# Substitutions in a nanobody against Hypocrea atroviridis enoyl-CoA hydratase

An aspartate, held in salt bridges by arginines of the starting nanobody, was the landmark of this site on enoyl-CoA hydratase from Hypocrea atroviridis. Nothing here was made or assayed: all structures and binding effects were computed.

Target sequence: MSNLPQPVIATVSSPARGIANEFLAACDMRFTSMNARISNFEVTLGLHPGAGGVAWMPLHIGRARALEFMLTGNDLDPETAEKYDYVNKVFNTPDEMHDYVDRLAERIALFPLAGISSIKRSVTDTIQPKLEQIALEGAE

Starting nanobody: DVQLQASGGGSVQAGGSLRLSCVASQNITNFNRLGWYRQVPGSQRERVALIHYTTLIYAGSVEGRFTISRDNAKNSIYLQMNNLKPEDSAVYYCRASSDSDYWGQGTQVTVSS

The two are predicted to dock like this:
């Protein structure tokens, strides 16, 4: 995700199904609707995470809150996720979320992909997770 | 008039992989939105993955497991689906749009536990 030249956005609007995915944390941006649920990485806590959720979560929300979220198994509700800067923005409805994200993609497209990719790489390189977590995600 | 031919569906056990293909009758660079959607009986069609201009957008439920891609030379759109779960069982439809909106006929994906 982080090493792709294109921006990668996750949209979370699905209730009650295990939406929390170890790969969600590795997206460039995350948006959710109010009625969505962000489930814990509980399924992968006893195993090596495939997407680097362990590596990315402290960078997103800080060490203490990452431990609280990951060790308790509790869901992260959309408003708390926004407050912690885990998601970029929460919307009242999935339609509002999709409209916003689609318009965001249109705005990004006003600029050359090479420039967008250069910015993404520069930002990512300053906060990239440790090599061991990248190796678990299939990166070199 | 644009025709989209979807293929690559089938039956697979959980944890398996499938690659969906969608071949367009026109140059796919004519479209600014190329995507895959899925539908289970009795439910609304949901967006799974989208190439919107230069941005990749994924539903959270498939992010990291599914990869959308395109091959302009072959006028084709792909969905690589890895680590499939029974919840991924659906009819998958490709879509290409700009001012007009075109859909493929669908390809069935069935994931057994």
């Amino acid at each position: 995700m982080s090493n792709l030249p294109q921006p990668v956005i996750a949209t979370v609007s699905s209730p009650a199904r295990g939406i929390a995915n170890e790969f969600l944390a590795a997206c460039d941006m995350r948006f959710t609707s109010m009625n969505a649920r962000i489930s814990n990485f509980e399924v992968t806590l006893g195993l090596h995470p495939g997407a680097g959720g362990v590596a990315w979560m402290p960078l997103h929300i800080g060490r203490a809150r990452a431990l609280e979220f990951m060790l308790t198994g509790n869901d992260l509700d959309p408003e708390t996720a926004e407050k912690y800067d885990y998601v970029n923005k929460v919307f009242n409805t999935p339609d509002e979320m999709h409209d916003y994200v689609d318009r965001l993609a249109e705005r990004i497209a006003l600029f050359p992909l090479a420039g967008i990719s250069s910015i993404k790489r520069s930002v990512t390189d300053t906060i990239q997770p440790k090599l061991e977590q990248i190796a678990l995600e299939g990166a070199e | 008039d644009v025709q989209l031919q979807a293929s690559g569906g089938g039956s697979v056990q959980a944890g398996g992989s499938l690659r969906l293909s969608c071949v367009a009758s026109q140059n796919i660079t004519n479209f600014n939105r190329l995507g895959w959607y899925r539908q289970v009986p009795g439910s609304q069609r949901e967006r799974v993955a989208l190439i919107h201009y230069t941005t990749l957008i994924y539903a959270g439920s498939v992010e990291g497991r599914f990869t959308i891609s395109r091959d302009n030379a072959k006028n084709s759109i792909y969905l690589q689906m890895n680590n499939l779960k029974p919840e991924d069982s659906a009819v998958y439809y490709c879509r290409a749009s700009s001012d007009s909106d075109y859909w493929g006929q669908g390809t069935q994906v069935t994931v057994s536990s």

Numbering runs sequentially along each chain, without an antibody scheme. The aspartate, target Asp102, sat on a helix and paired with binder Arg33 (CDR1) and Arg47 (framework). The binder's CDR2 ran from that helix to the target strand spanning Val8 to Val12. Each variant was built on the running best, initially the starting design.

## 1. L56N/A59P

Following L56N/A59P, the target was predicted to be bound far worse than by the running best. In CDR2, Leu56 had rested against target Gln6 and Val8 while its backbone hydrogen-bonded to Pro7 and Ile9, and Ala59 had grazed Thr11. The variant could not be placed reliably. A polar side chain and a rigid proline may each have disturbed this pairing of strands.

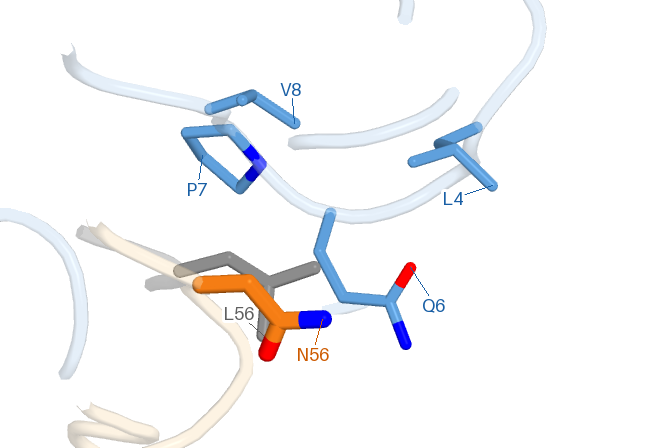
L56N laid onto the earlier design's pose near target Leu4, Gln6, Pro7 and Val8, with the old side chain gray, the new one orange and the target blue. Here and below, any dashes link polar atoms that lie close in one sampled model; only those that persist from model to model count as bonds in the text.

## 2. L50Y/Y53F

The L50Y/Y53F variant was modelled as a much worse binder than the running best. In CDR2, Tyr50 hydrogen-bonded to target Asp102, which leucine had only brushed, and Phe53 kept the tyrosine's contacts with Glu106 and Ala109. Binder Glu63 lost touch with target Met1. These changes did not readily explain so large a drop.

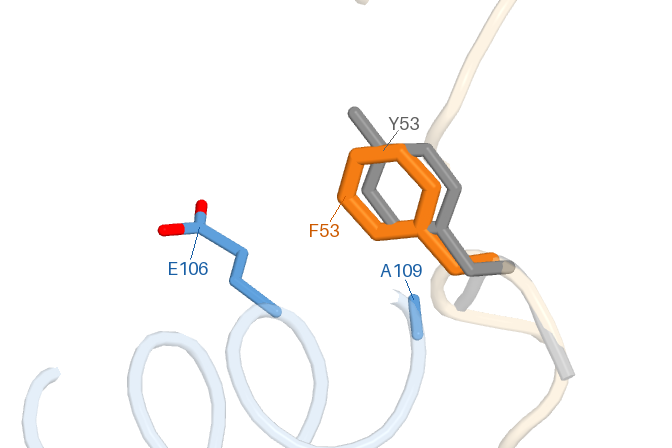
Y53F beside target Glu106 and Ala109.

## 3. L50F/Y53R

For the L50F/Y53R variant, the interface was predicted to bind far worse. No dependable pose emerged, although arginine could in principle have paired with target Glu106. Both variants with a ring at binder position 50 fared badly, hinting at limited room near target Asp102, but both also altered Tyr53.

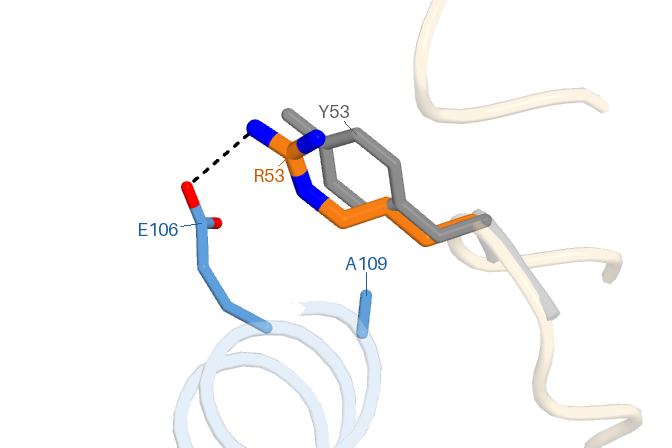
Y53R beside target Glu106 and Ala109.

## 4. L56I

Carrying L56I, the nanobody was expected to be a much weaker binder than the running best. Isoleucine kept the backbone bonds and the contact with target Gln6 but lost Val8, and binder Arg47 lost its hydrogen bond to target His98. Since isoleucine is as hydrophobic as leucine, the likely problem was its shape, which branches closer to the backbone.

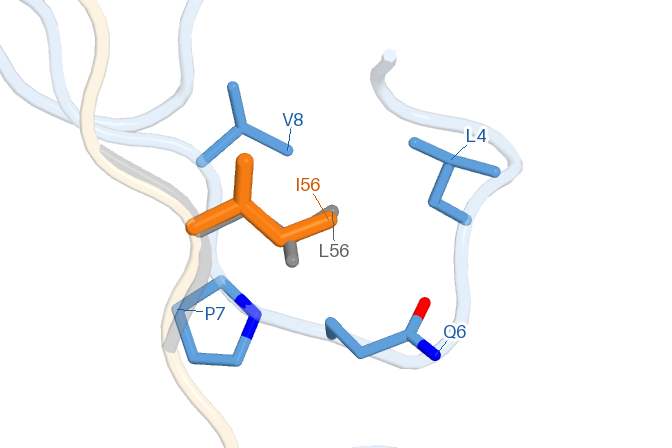
L56I with target Leu4, Gln6, Pro7 and Val8.

## 5. R33P/H52F

The R33P/H52F variant's affinity was estimated to be far lower than that of the running best. Arg33 had formed a salt bridge with target Asp102, and His52 in CDR2 had lain against Asp102, Ala105 and Glu106. The variant's position on the target was uncertain. Proline cannot supply that charge pair, though the larger ring at 52 may also have contributed.

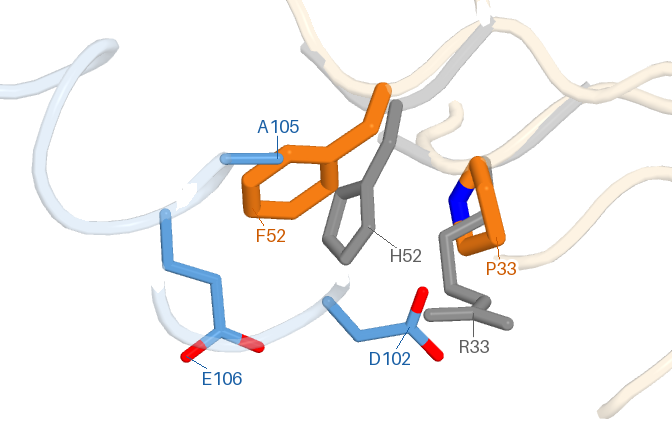
R33P/H52F laid onto the earlier design's pose near target Asp102, Ala105 and Glu106.

## 6. Y58W

Following Y58W, the target was predicted to be bound better than by the running best. This CDR2 residue kept its contact with target Val8 and its backbone pairing with Ile9 and Thr11, and the larger ring now reached Phe23. Binder Glu63 withdrew from target Met1, Phe23 and Cys27, while Arg47 settled against His98. An indole probably suited the nonpolar Val8 and Phe23 surface better than a glutamate had. Y58W became the running best.

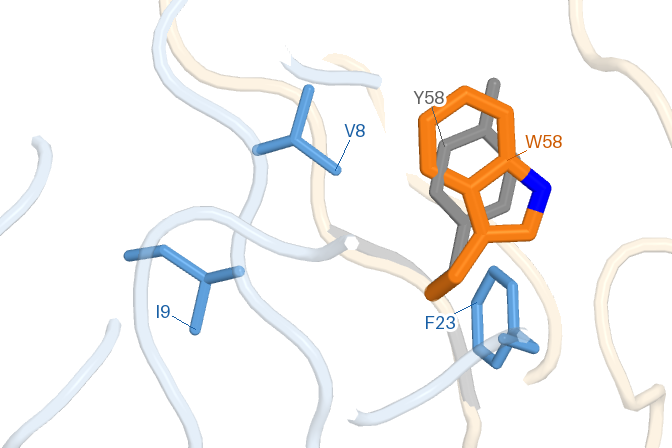
Y58W with target Val8, Ile9 and Phe23.

## 7. Y53F/W58T

The Y53F/W58T variant was computed to be a far worse binder than the running best. Phe53 still met target Glu106 and Ala109. Thr58 preserved the backbone pairing but reached neither Val8 nor Phe23, and binder Glu63 returned to Phe23. Losing the large ring was a plausible cause, although Y53F was never tried alone.

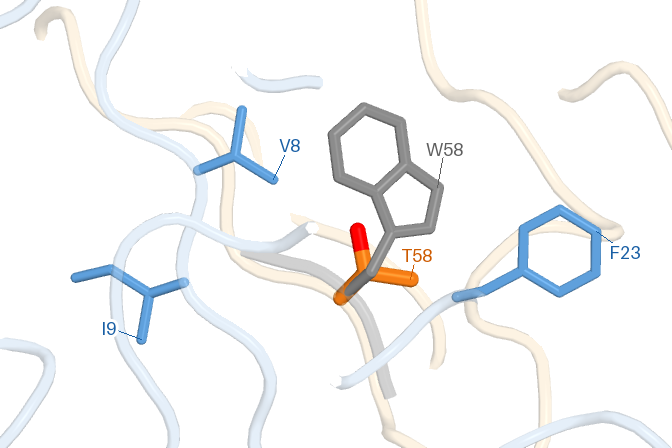
W58T with target Val8, Ile9 and Phe23.

## 8. T55S/I57P

For the T55S/I57P variant, the modelled interface bound much worse. In CDR2, Thr55 had nestled among target Pro7, Ile9 and Ala105, and Ile57 had covered Val101. No trustworthy complex was obtained. Serine removed a methyl group and proline constrained the backbone in the middle of the paired segment, so either could have been responsible.

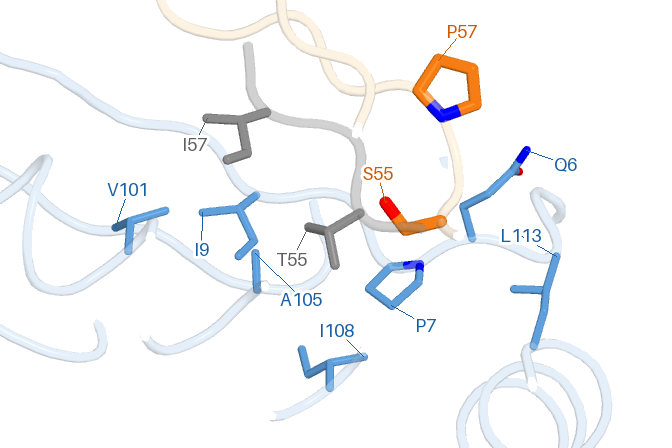
T55S/I57P laid onto the earlier design's pose among target Pro7, Ile9, Val101, Ala105 and Ile108.

## 9. L56N/A59L

Carrying L56N/A59L, the nanobody was predicted to be a far weaker binder than the running best. Asn56 held the backbone bonds but gave up the contacts with target Gln6 and Val8. Leu59 only skimmed Thr11 and His98, much as alanine had skimmed Thr11 and Phe23, so it apparently offered little in return.

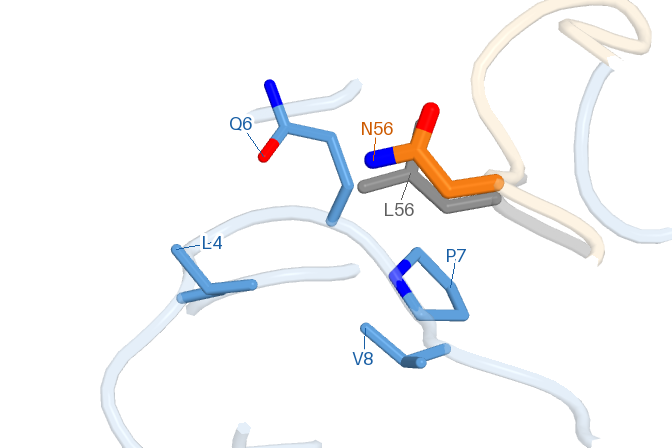
L56N with target Leu4, Gln6, Pro7 and Val8.

## 10. L56V

The L56V variant's affinity was estimated to be much lower than that of the running best. Like isoleucine, valine retained target Gln6 and the backbone bonds but lost Val8. Such beta-branched residues usually favor strands, yet here leucine's reach seemed to matter more.

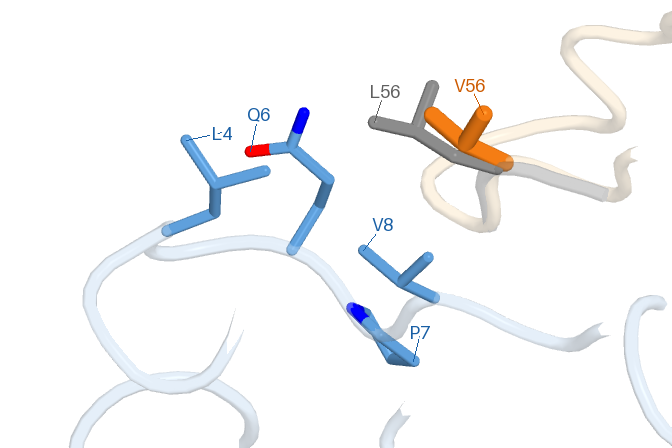
L56V with target Leu4, Gln6, Pro7 and Val8.

## 11. L56V/W58M

Following L56V/W58M, the target was expected to be bound far worse than by the running best. Val56 again missed target Val8, and Met58 kept its backbone pairing but lost both Val8 and Phe23. Binder Glu63 moved back onto target Met1, Phe23 and Cys27. Because L56V alone had already been very costly, methionine's share was unclear.

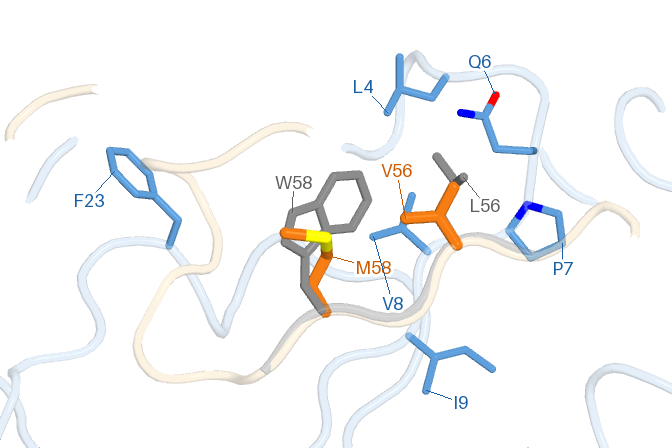
L56V/W58M with target Gln6, Pro7, Val8, Ile9 and Phe23.

## 12. H52I/D101S

The H52I/D101S variant was predicted to be a better binder than the running best. Ile52 touched target Asp102 and Ala105, as histidine had, and binder position 101 in CDR3 made no lasting contact before or after. Binder Arg47 lost its hydrogen bond to target His98.

The contacts left the gain unexplained. An aliphatic side chain may have fitted Ala105 better, or removing a negative charge may have helped near an acidic helix. Both substitutions joined Y58W in the running best.

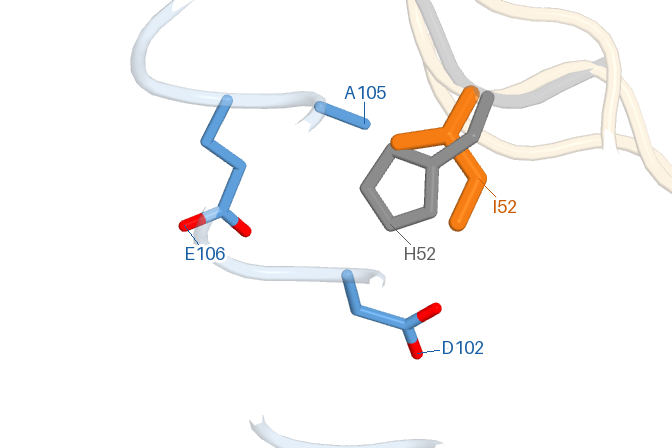
H52I with target Asp102, Ala105 and Glu106.

## 13. T54H/T55L

For the T54H/T55L variant, the interface was computed to bind far worse. In CDR2, His54 added target Ala109 and Ile116 to threonine's contact with Leu113. Leu55 kept Pro7 and Ala105 and gained Ile108 and Ala109, but lost Ile9. Broader contact thus brought no benefit, perhaps because the larger side chains crowded the space between strand and helix.

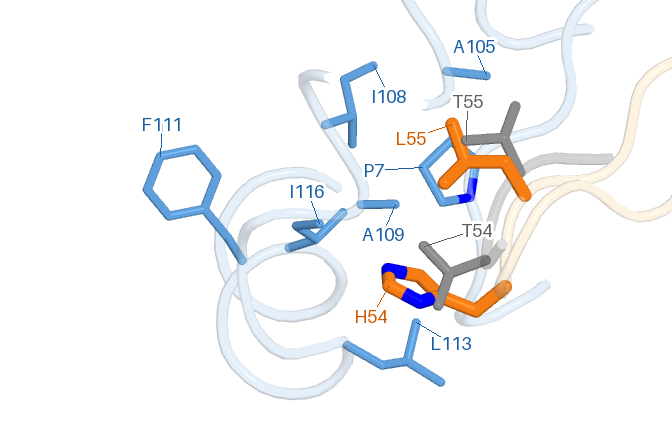
T54H/T55L with target Pro7, Ala105, Ile108, Ala109, Leu113 and Ile116.

## 14. I52L/L56F

Carrying I52L/L56F, the nanobody was expected to bind about as strongly as the running best. Leu52 kept target Asp102 and Ala105, while Phe56 kept Gln6, Val8 and the backbone bonds. Phenylalanine, like leucine, is nonpolar and branches farther out than valine, which may explain the tolerance. Neither substitution was carried forward.

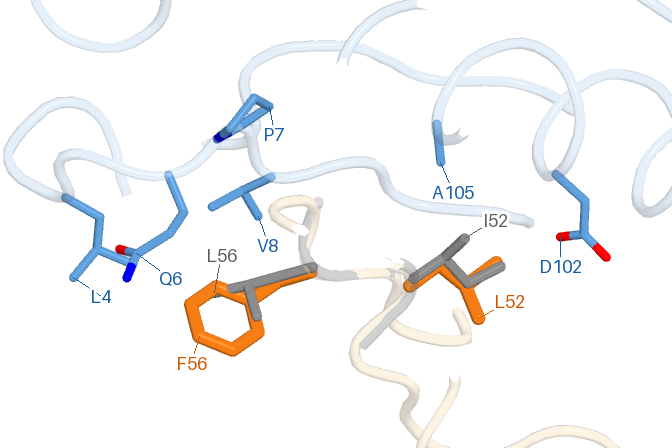
I52L/L56F with target Gln6, Pro7, Val8, Asp102 and Ala105.

## 15. L56N

The L56N variant's affinity was estimated to be lower than that of the running best. Asparagine retained the backbone bonds and this time touched target Val8, but it lost Gln6. Binder Trp58 also picked up target Met1. An amide resembles leucine in outline but is probably a poorer partner for a nonpolar surface.

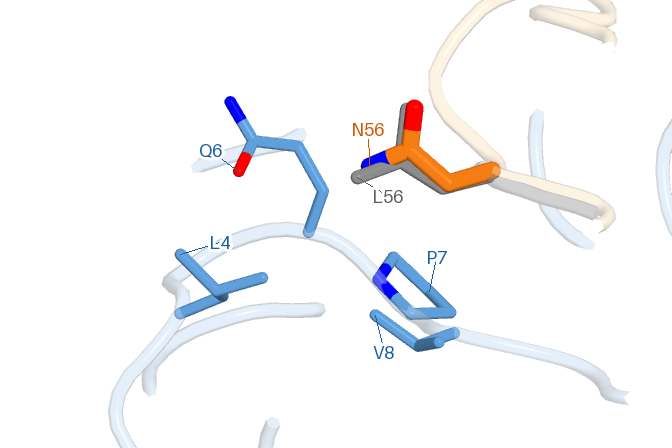
L56N with target Leu4, Gln6, Pro7 and Val8.

## 16. I52N/L56T

Following I52N/L56T, the target was predicted to be bound much worse than by the running best. Asn52 traded its packing against target Asp102 and Ala105 for a hydrogen bond to the Ala105 backbone. Thr56 kept only its backbone bonds, and binder Trp58 also lost target Val8. New contacts, including binder Ile57 with target Ile9, apparently did not offset the lost nonpolar packing.

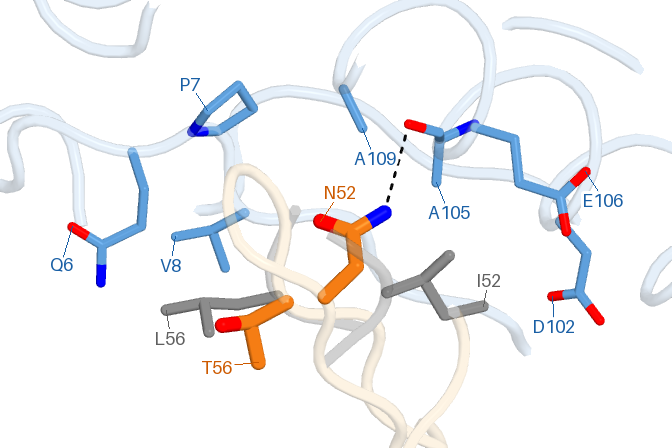
I52N/L56T with target Gln6, Pro7, Val8, Asp102, Ala105 and Glu106.

## 17. Y53G

The Y53G variant was modelled as roughly as good a binder as the running best. Tyrosine had lain across target Glu106 and Ala109, whereas glycine scarcely met Ala109, and binder Ile52 took up contact with Glu106. The ring therefore seemed dispensable in this background. The running best remained unchanged.

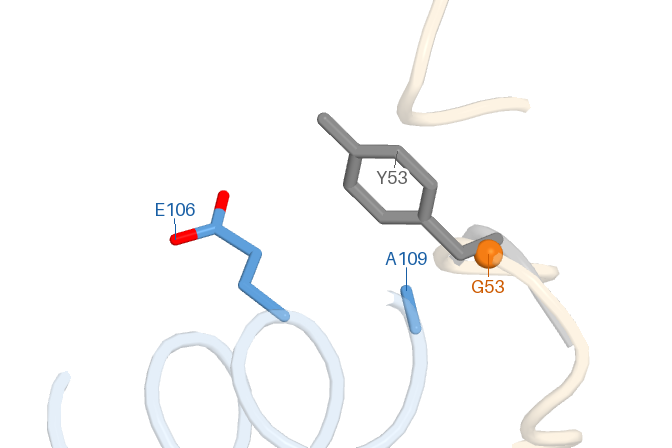
Y53G beside target Glu106 and Ala109.

## What the predictions favored

The overall best design carried H52I/Y58W/D101S. It had a confidently modelled interface and was predicted to bind better than the starting nanobody.

Final sequence: DVQLQASGGGSVQAGGSLRLSCVASQNITNFNRLGWYRQVPGSQRERVALIIYTTLIWAGSVEGRFTISRDNAKNSIYLQMNNLKPEDSAVYYCRASSDSSYWGQGTQVTVSS

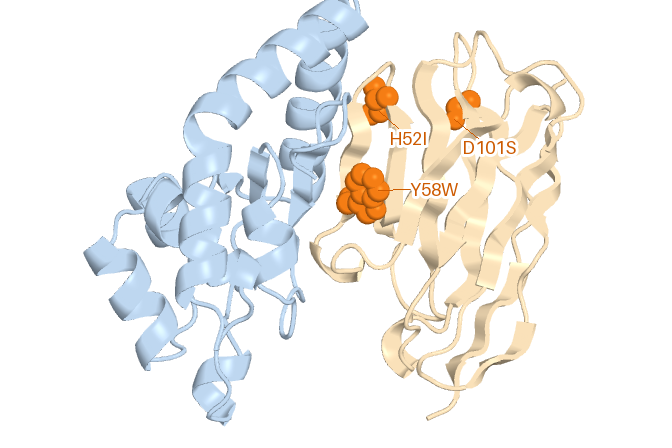
The final complex, with the target pale blue, the binder pale orange and the side chains that differ from the start as orange spheres.

The predictions favored a binder whose backbone at Leu56, Trp58 and Gly60 paired with target Pro7, Ile9 and Thr11, backed by well-fitting nonpolar side chains. Position 56 needed to cover both target Gln6 and Val8, as leucine and phenylalanine did. Position 58 did best with tryptophan spanning Val8 and Phe23.

Along the target helix, the favored design had an aliphatic residue at binder position 52 against Ala105, threonines at 54 and 55, and Ile57 over target Val101. Binder Arg33 and Arg47 countered target Asp102, with Arg33 also reaching Glu106. Tyr53 could be given up, and the contribution of Ser101 was never separated from that of Ile52.

The clearest things to avoid were beta-branched or polar residues at binder position 56. The predictions also disfavored prolines at 33, 57 or 59, rings at 50, bulkier residues at 54 and 55, asparagine at 52 and smaller side chains at 58, although each of these was seen only alongside another substitution.